Designing a nanobody against a Corynebacterium YlxR domain-containing protein

The target, a YlxR domain-containing protein from Corynebacterium (possibly one domain of it): MSKGMNPVRTCIATHKRFDDAHLLRMVIDPNDHHRILADPGRGLPGRGAWITPELSALEKALQRRAFARAFKTSRKLDAGHVRTYLEARAASPTRECKEDRH

The starting nanobody, numbered sequentially along the chain: EVQLVESGGGLVQPGGSLRLSCAASGRTSSIVEMAWYRQAPGKGRELVAGIYSGGIIVYADSVKGRFTISRDNAKNTLYLQMNSLRPEDTAVYYCAAVAPPSGSGSSRPSPWEFYWGQGTLVTVSS

In silico complex, binder last:
Amino acid sequence: MSKGMNPVRTCIATHKRFDDAHLLRMVIDPNDHHRILADPGRGLPGRGAWITPELSALEKALQRRAFARAFKTSRKLDAGHVRTYLEARAASPTRECKEDRH
Amino acid sequence: EVQLVESGGGLVQPGGSLRLSCAASGRTSSIVEMAWYRQAPGKGRELVAGIYSGGIIVYADSVKGRFTISRDNAKNTLYLQMNSLRPEDTAVYYCAAVAPPSGSGSSRPSPWEFYWGQGTLVTVSS
């Protein structure tokens, strides 16, 4: 058995489990407890929550109030920073040229 | 692609100061965060300080009050001012940057691209 297997995490938006290499880690900002920070570098301190790195997953999480449940708080949480990272990812060049091939 | 080149490391006495620089080049407009990490001999790499989108700054507890991270966007350069240095700050210091995937090549097993410099050695010793 491999000792180097990545942990499996639950996506807060879909409740499906994935190898954490395919998810975005998020934490509560240690300097502003109402703000959620995207943590693709995985260096930020604190309790992590994990989401599929797609804007559609973020919208589903917001619709389902998944952040409050994941972070165990009744506070209104601001996910704007997370949205900024996901928008940057969505705007980046991708493998779309390969997908257009027949 | 992003290239990162660190400089400013060296030998310094306890209580001394050093300023590290990290020059970024290439497709720097795609960078969403930059940070300093360090790795002491026999230890894992740990976050020292980071600047995140929106200008949010986070420090490791062990360096708060002694180190200051900053960025000069005109020069695409990240800095780490290190004051009141201690022997336990001895490590190779790495600059890191994170950007969205470029979209070339393989199946994208990671949702983000991580770039690392070659590192600069800081030795704190009498």

The structures and effects on binding described here all come from computer predictions, and none has been measured.

1. What happens if we mutate the binder's glycine 103 to alanine, at a CDR3 position that only grazes the target's Pro93 and Arg95? Predicted binding hardly moves, and the starting design remains the parent. Ala103 makes no lasting contact with the target, so an added methyl group seems to offer nothing here.

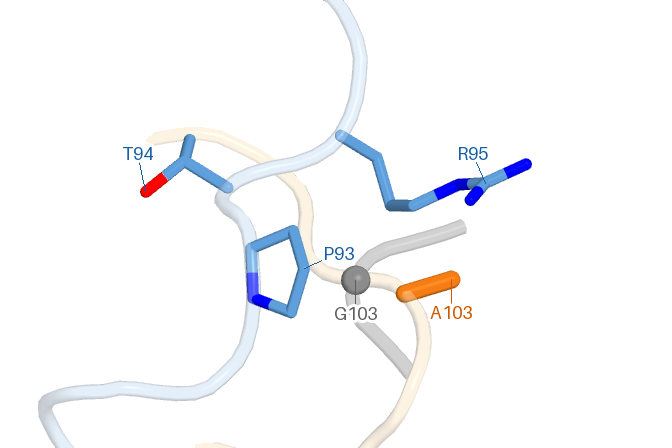
Glycine 103 to alanine, with the old residue in gray, the new one in orange and target Pro93, Thr94 and Arg95 in blue. These views use one predicted model apiece and draw its polar contacts as dashes; some don't hold up in repeat predictions, and the text doesn't count them.

2. In CDR3, Trp112 lies against the target's Leu24, Pro40, Tyr85 and Arg89, so what comes of changing tryptophan 112 to tyrosine? The mutation is predicted to weaken binding greatly. Tyrosine reaches the same residues, although binder Pro100 loses its contact with target Ala88. A single ring with a polar hydroxyl probably fills this largely nonpolar site less completely than the broad indole does.

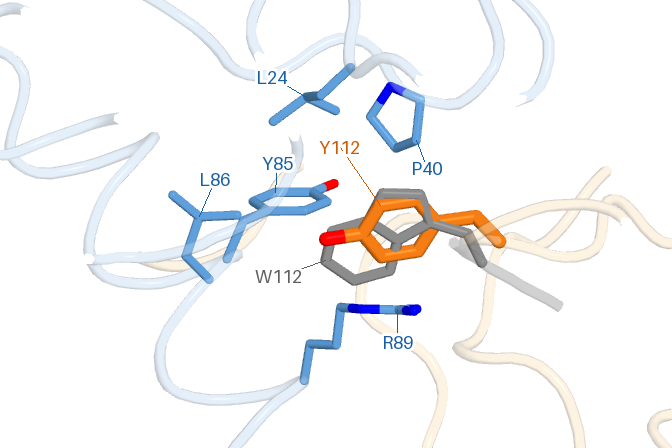
Tryptophan 112 to tyrosine, among target Leu24, Pro40, Tyr85, Leu86 and Arg89.

3. How does the binder respond to isoleucine 56 to threonine, in CDR2, where the original side chain rests on target Arg35, Leu37 and His81? This variant underperforms by a wide margin in silico and cannot be placed reliably on the target. Threonine keeps the branched shape but is shorter and more polar, which suggests that the patch needs isoleucine's hydrocarbon surface.

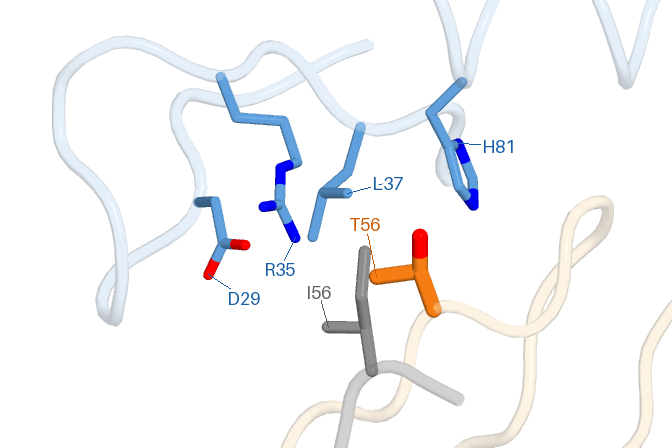
Isoleucine 56 to threonine, beside target Asp29, Arg35, Leu37 and His81.

4. What about glycine 105 to asparagine, at a point in CDR3 that brushes target Arg95? The computed result is level with the parent, which we keep. Asn105 finds no steady partner on the target, and its amide presumably stays in water.

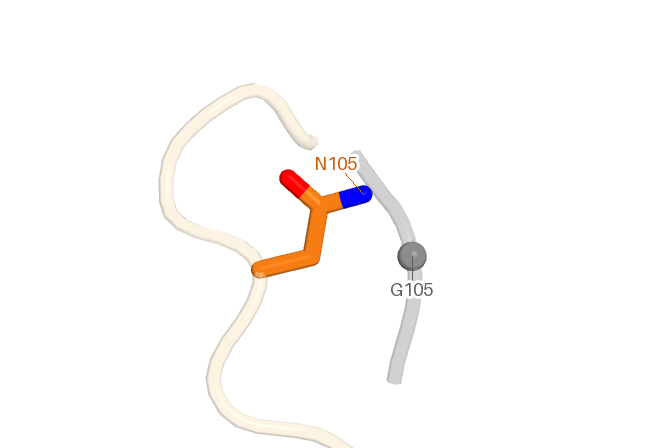
Glycine 105 to asparagine, with the parent laid onto the variant's pose and no target residue near enough to draw.

5. Ser107 in CDR3 has no persistent contact with the target, so what should we expect from serine 107 to glycine? The mutation is computed to be neutral and is not carried forward. Glycine makes no stable contact either, and this part of the loop appears to tolerate both the missing hydroxyl and the extra flexibility.

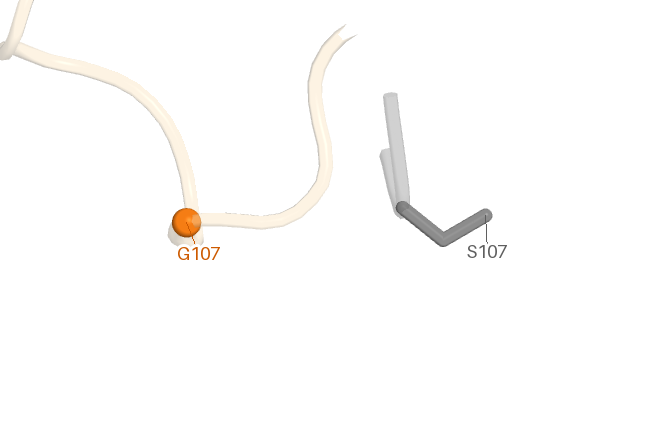
Serine 107 to glycine, with the parent overlaid on the variant's pose and no target residue within drawing range.

6. Back in CDR2, where Tyr52 leans on target Leu44, what does tyrosine 52 to glutamine do? It is predicted to destabilize the complex severely, and no dependable binding arrangement emerges. An aromatic ring offers leucine a flat, nonpolar face, and a flexible amide side chain is likely a poor substitute for it.

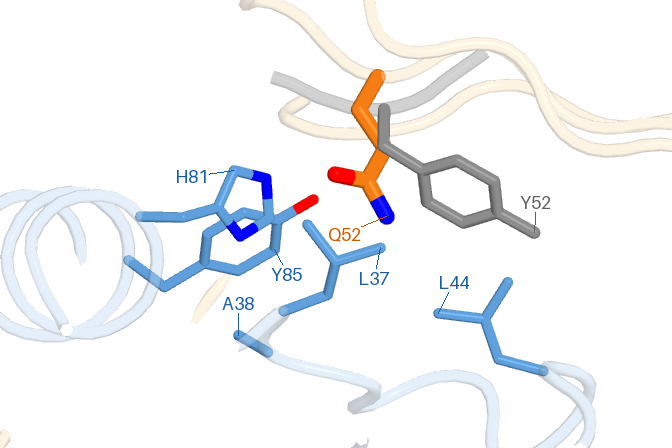
Tyrosine 52 to glutamine, with the variant laid onto the parent's pose near target Leu37, Ala38, Leu44, His81 and Tyr85.

7. Suppose we return to the binder residue that meets target Arg35, Leu37 and His81: how does isoleucine 56 to asparagine fare? It is computed to be strongly unfavorable, and the binder's placement becomes uncertain. Threonine and asparagine differ in shape, but both are polar and both fare far worse than isoleucine. The simplest reading is that hydrophobic packing matters at this position.

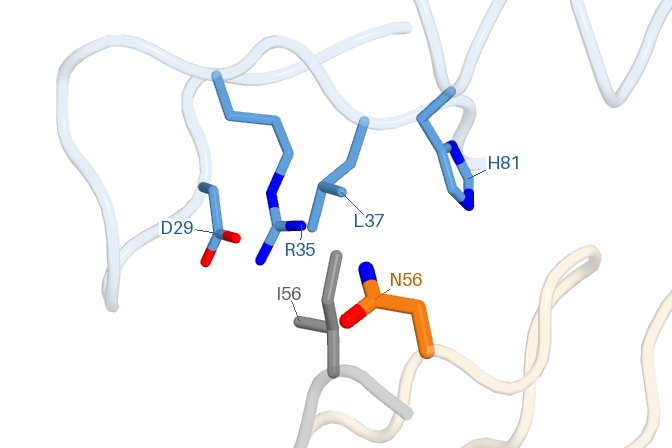
Isoleucine 56 to asparagine, next to target Asp29, Arg35, Leu37 and His81.

8. And what of glycine 103 to tyrosine, at the CDR3 position that skims target Pro93 and Arg95? This variant outperforms the parent in silico and takes its place. Tyr103 makes only light contact with target Thr94 and Arg95, while elsewhere binder Ser53 gains a backbone hydrogen bond to target Tyr85. Since alanine made no difference, the larger ring may be influencing how the loop settles, but its own faint contacts do not explain the gain.

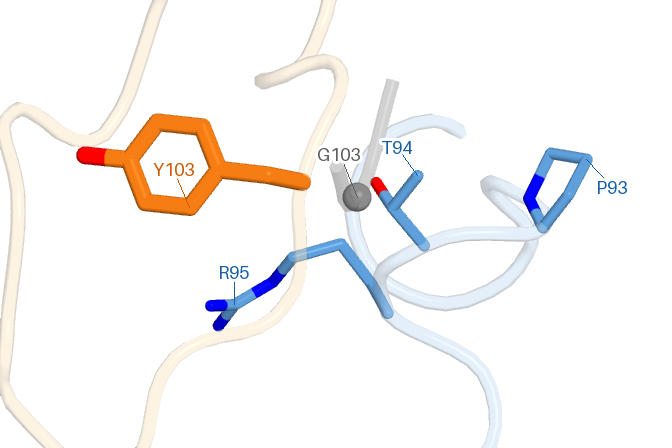
Glycine 103 to tyrosine, alongside target Pro93, Thr94 and Arg95.

9. With Tyr103 in place, what follows from serine 110 to glycine, at a CDR3 residue in glancing contact with target Ala21 and His22? The mutation is predicted to diminish binding sharply, leaving no trustworthy model of the complex. Such slight contacts hardly account for so large a loss. Perhaps glycine loosens the backbone that positions the binder's neighboring Pro111 and Trp112.

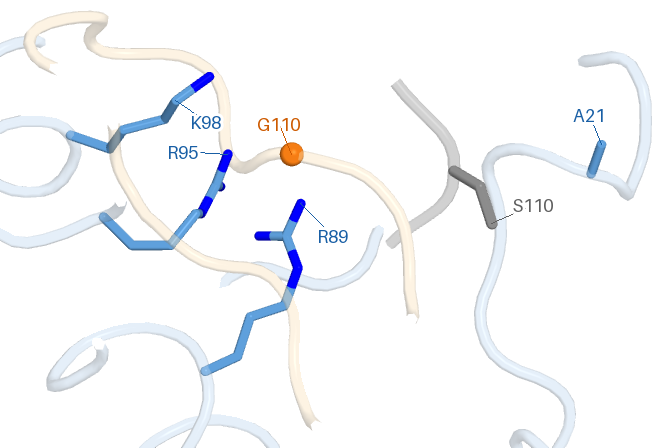
Serine 110 to glycine, with the variant set onto the parent's pose near target Ala21, Arg89, Arg95 and Lys98.

10. Binder Pro111 nestles against target His22, Pro53 and Arg89 and forms a backbone hydrogen bond with that arginine, so what is the effect of proline 111 to aspartate? Predicted binding is much weaker. Asp111 holds no steady contact, and the binder's Leu47 and Phe114 lose touch with target Gly43 and Pro40, respectively. New hydrogen bonds from binder Pro109 to target Arg89 and from binder Ser110 to target His22 do not make up for this. Proline's rigid, nonpolar ring seems to matter more than a possible charge pair with the arginine.

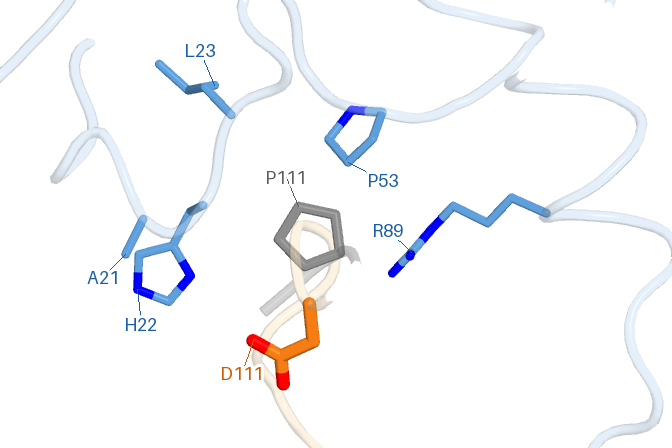
Proline 111 to aspartate, among target Ala21, His22, Leu23, Pro53 and Arg89.

11. In CDR1, Glu33 contacts target Pro40 and hydrogen bonds to target Tyr85, while sitting near the like charge of target Asp39. Which way does glutamate 33 to glutamine go? It underperforms badly in silico, and the binding geometry is no longer well defined. Removing the charge should ease any repulsion, but the carboxylate may be a much better acceptor for the tyrosine's hydroxyl than an amide is.

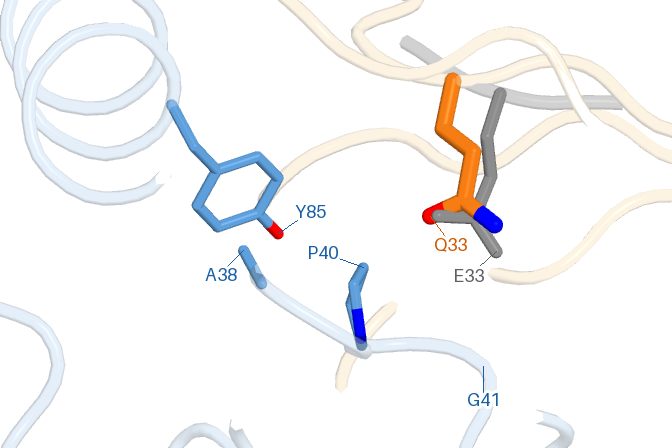
Glutamate 33 to glutamine, near target Ala38, Pro40, Gly41 and Tyr85.

12. Ser53 in CDR2 touches target Tyr85 and makes backbone hydrogen bonds to it and to target His81, so what do we get from serine 53 to arginine? The mutation is predicted to strengthen binding and joins Tyr103 in the parent. Arg53 keeps those interactions and also reaches target Thr84. Binder Glu33 now packs against target Tyr85, although binder Val32 loses its backbone hydrogen bond to that residue and binder Phe114 leaves target Pro40. The benefit plausibly comes from a long side chain covering more of the target's helix, as no salt bridge appears.

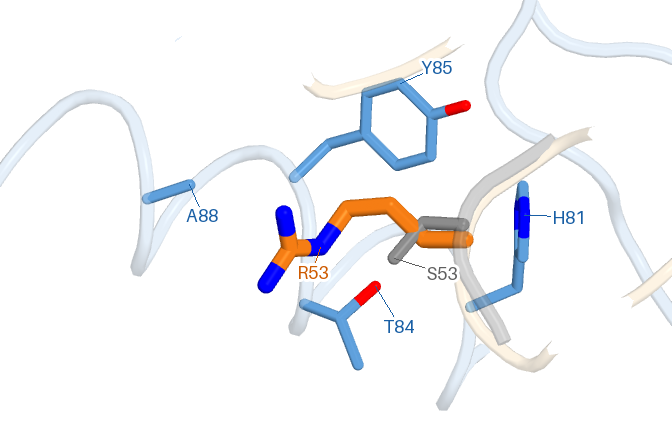
Serine 53 to arginine, beside target His81, Thr84, Tyr85 and Ala88.

13. What changes with arginine 108 to tyrosine, where CDR3 lightly meets target Phe18 and His22? The variant performs about as well as the parent in silico and is not adopted. Tyr108 settles against target His22, and binder Phe114 regains target Pro40. Extra contacts in a model do not necessarily add up to better predicted binding.

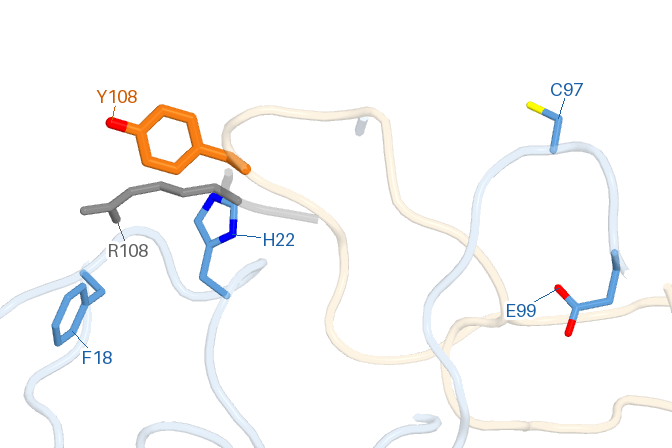
Arginine 108 to tyrosine, with target Phe18, His22, Cys97 and Glu99.

14. Binder Gly105 still grazes target Arg95, so how does glycine 105 to glutamine compare? Computed binding is essentially unchanged, and the parent stays. Gln105 just reaches target Lys98, and binder Phe114 again picks up target Pro40. As with asparagine, the side chain probably lies too far toward the edge of the interface to matter.

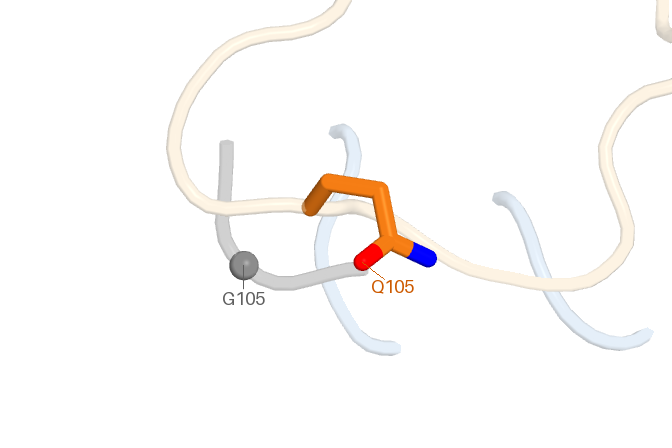
Glycine 105 to glutamine, with the parent superimposed on the variant's pose and no target residue close enough to show.

15. Val98 in CDR3 sits against target Pro40, so what results from valine 98 to threonine, which trades a methyl group for a hydroxyl? The exchange is predicted to destabilize the complex greatly. Thr98 has no stable target contact, the binder shifts position, and its Pro111 loses the backbone hydrogen bond to target Arg89. Because the two side chains are nearly the same size, polarity is the likely cause.

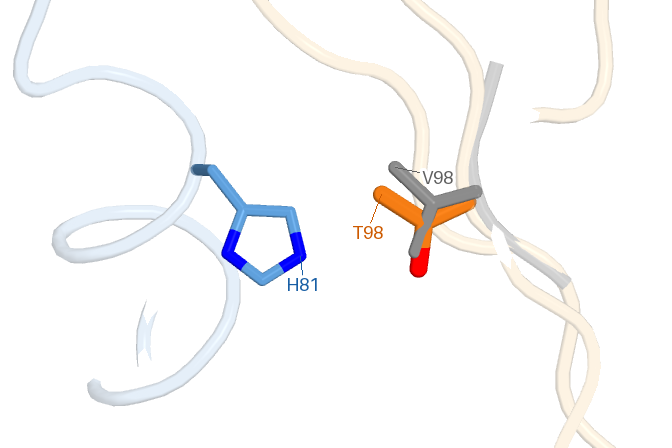
Valine 98 to threonine, with the parent laid onto the variant's pose and target His81 drawn.

16. What happens with phenylalanine 114 to leucine, at a CDR3 residue whose ring lies on target Gly41? The mutation is computed to be favorable, and the new parent carries it along with Arg53 and Tyr103. Leu114 only brushes target Gly41, so the contacts do not explain the improvement. One possibility is that a smaller hydrophobic side chain lets the surrounding loop fit more easily.

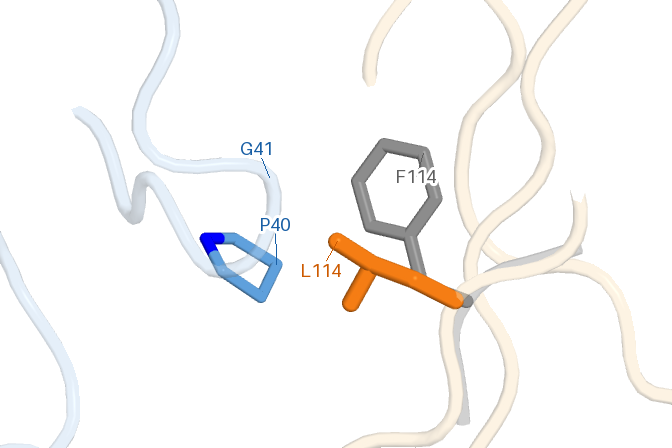
Phenylalanine 114 to leucine, next to target Pro40 and Gly41.

17. Given that Pro100 in CDR3 rests against target Arg89, how does proline 100 to glutamate turn out? It is predicted to diminish binding. Glu100 makes only marginal contact with target Tyr85, Ala88 and Arg89. Binder Trp112 gains a contact with target Pro53, while the framework's Leu47 loses one with target Leu44. As at binder position 111, an acid near the arginine apparently cannot replace the packing and backbone restraint of proline.

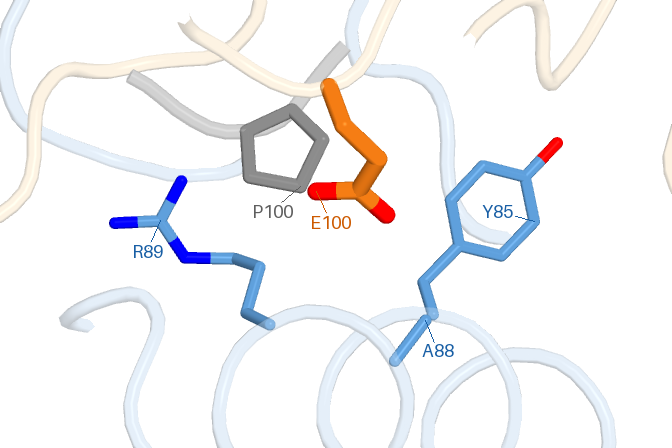
Proline 100 to glutamate, near target Tyr85, Ala88 and Arg89.

18. In the current parent, binder Arg108 lies against target His22, so what does arginine 108 to asparagine bring? There is no appreciable change in predicted binding, and we keep arginine. Asn108 has no lasting contact with the target. With tyrosine and asparagine both tolerated, this side chain seems to contribute little.

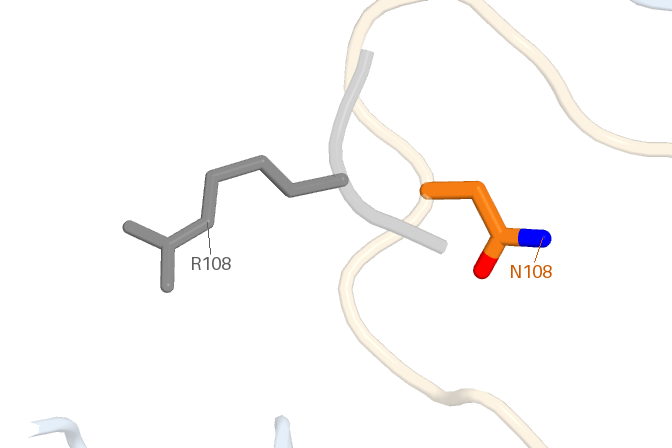
Arginine 108 to asparagine, with the parent overlaid on the variant's pose and no target residue near enough to include.

19. Where CDR1 touches target Tyr85 through Val32, what is the effect of valine 32 to leucine? The variant and parent come out about even in silico, so valine stays. Leu32 contacts both Tyr85 and Ala88 of the target, binder Tyr103 meets target Cys97, and binder Glu33 is no longer close to target Asp39. However, binder Pro100 loses target Arg89, and the gains and loss may simply cancel.

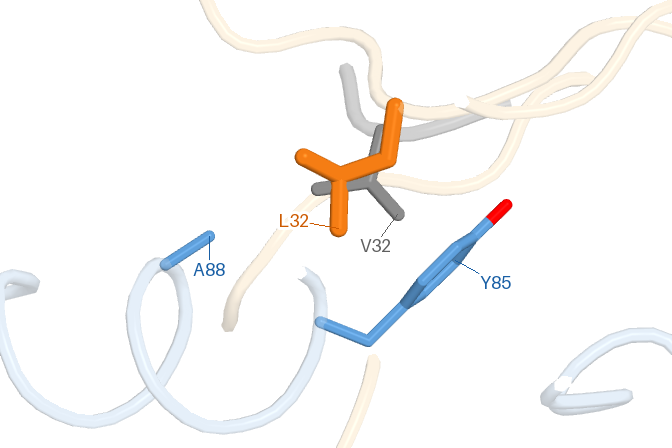
Valine 32 to leucine, beside target Tyr85 and Ala88.

The best design overall combines serine 53 to arginine, glycine 103 to tyrosine and phenylalanine 114 to leucine. It far outperforms the starting nanobody in silico, and its interface is predicted with confidence.

Its sequence: EVQLVESGGGLVQPGGSLRLSCAASGRTSSIVEMAWYRQAPGKGRELVAGIYRGGIIVYADSVKGRFTISRDNAKNTLYLQMNSLRPEDTAVYYCAAVAPPSYSGSSRPSPWELYWGQGTLVTVSS

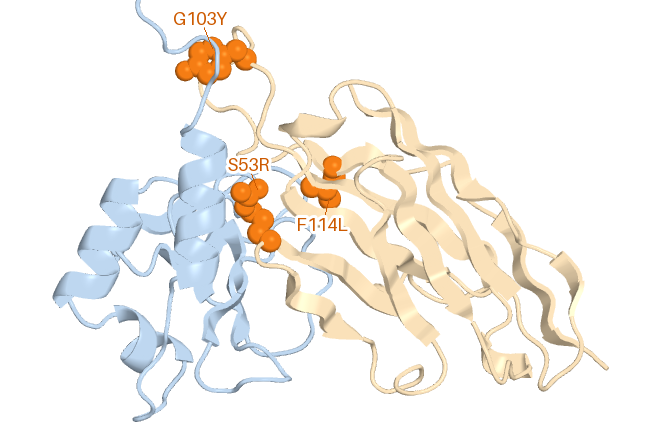
The whole final complex, with the target in pale blue, the binder in pale orange and the side chains that differ from the start as orange spheres.

So what does this target want from a binder? The predictions favor nonpolar side chains on its nonpolar surfaces. In CDR3, that means the large ring of Trp112 among target Leu24, Pro40, Tyr85 and Arg89, with Val98 against target Pro40 and rigid prolines at 100 and 111 beside target Arg89. In CDR2, it means aromatic Tyr52 on target Leu44 and aliphatic Ile56 on the patch around target Leu37. Near target Tyr85, the predictions favor the binder's Glu33 as a hydrogen bond partner and the long side chain of its Arg53.

They also favor the binder's Tyr103, Ser110 and Leu114, for reasons the contacts leave unclear, while its positions 32, 105, 107 and 108 tolerate the replacements tried. They argue against polar substitutes at binder positions 52, 56 and 98, a smaller ring at 112, glycine at 110, a neutral amide at 33, and acids in place of the prolines at 100 and 111, even with a target arginine close by.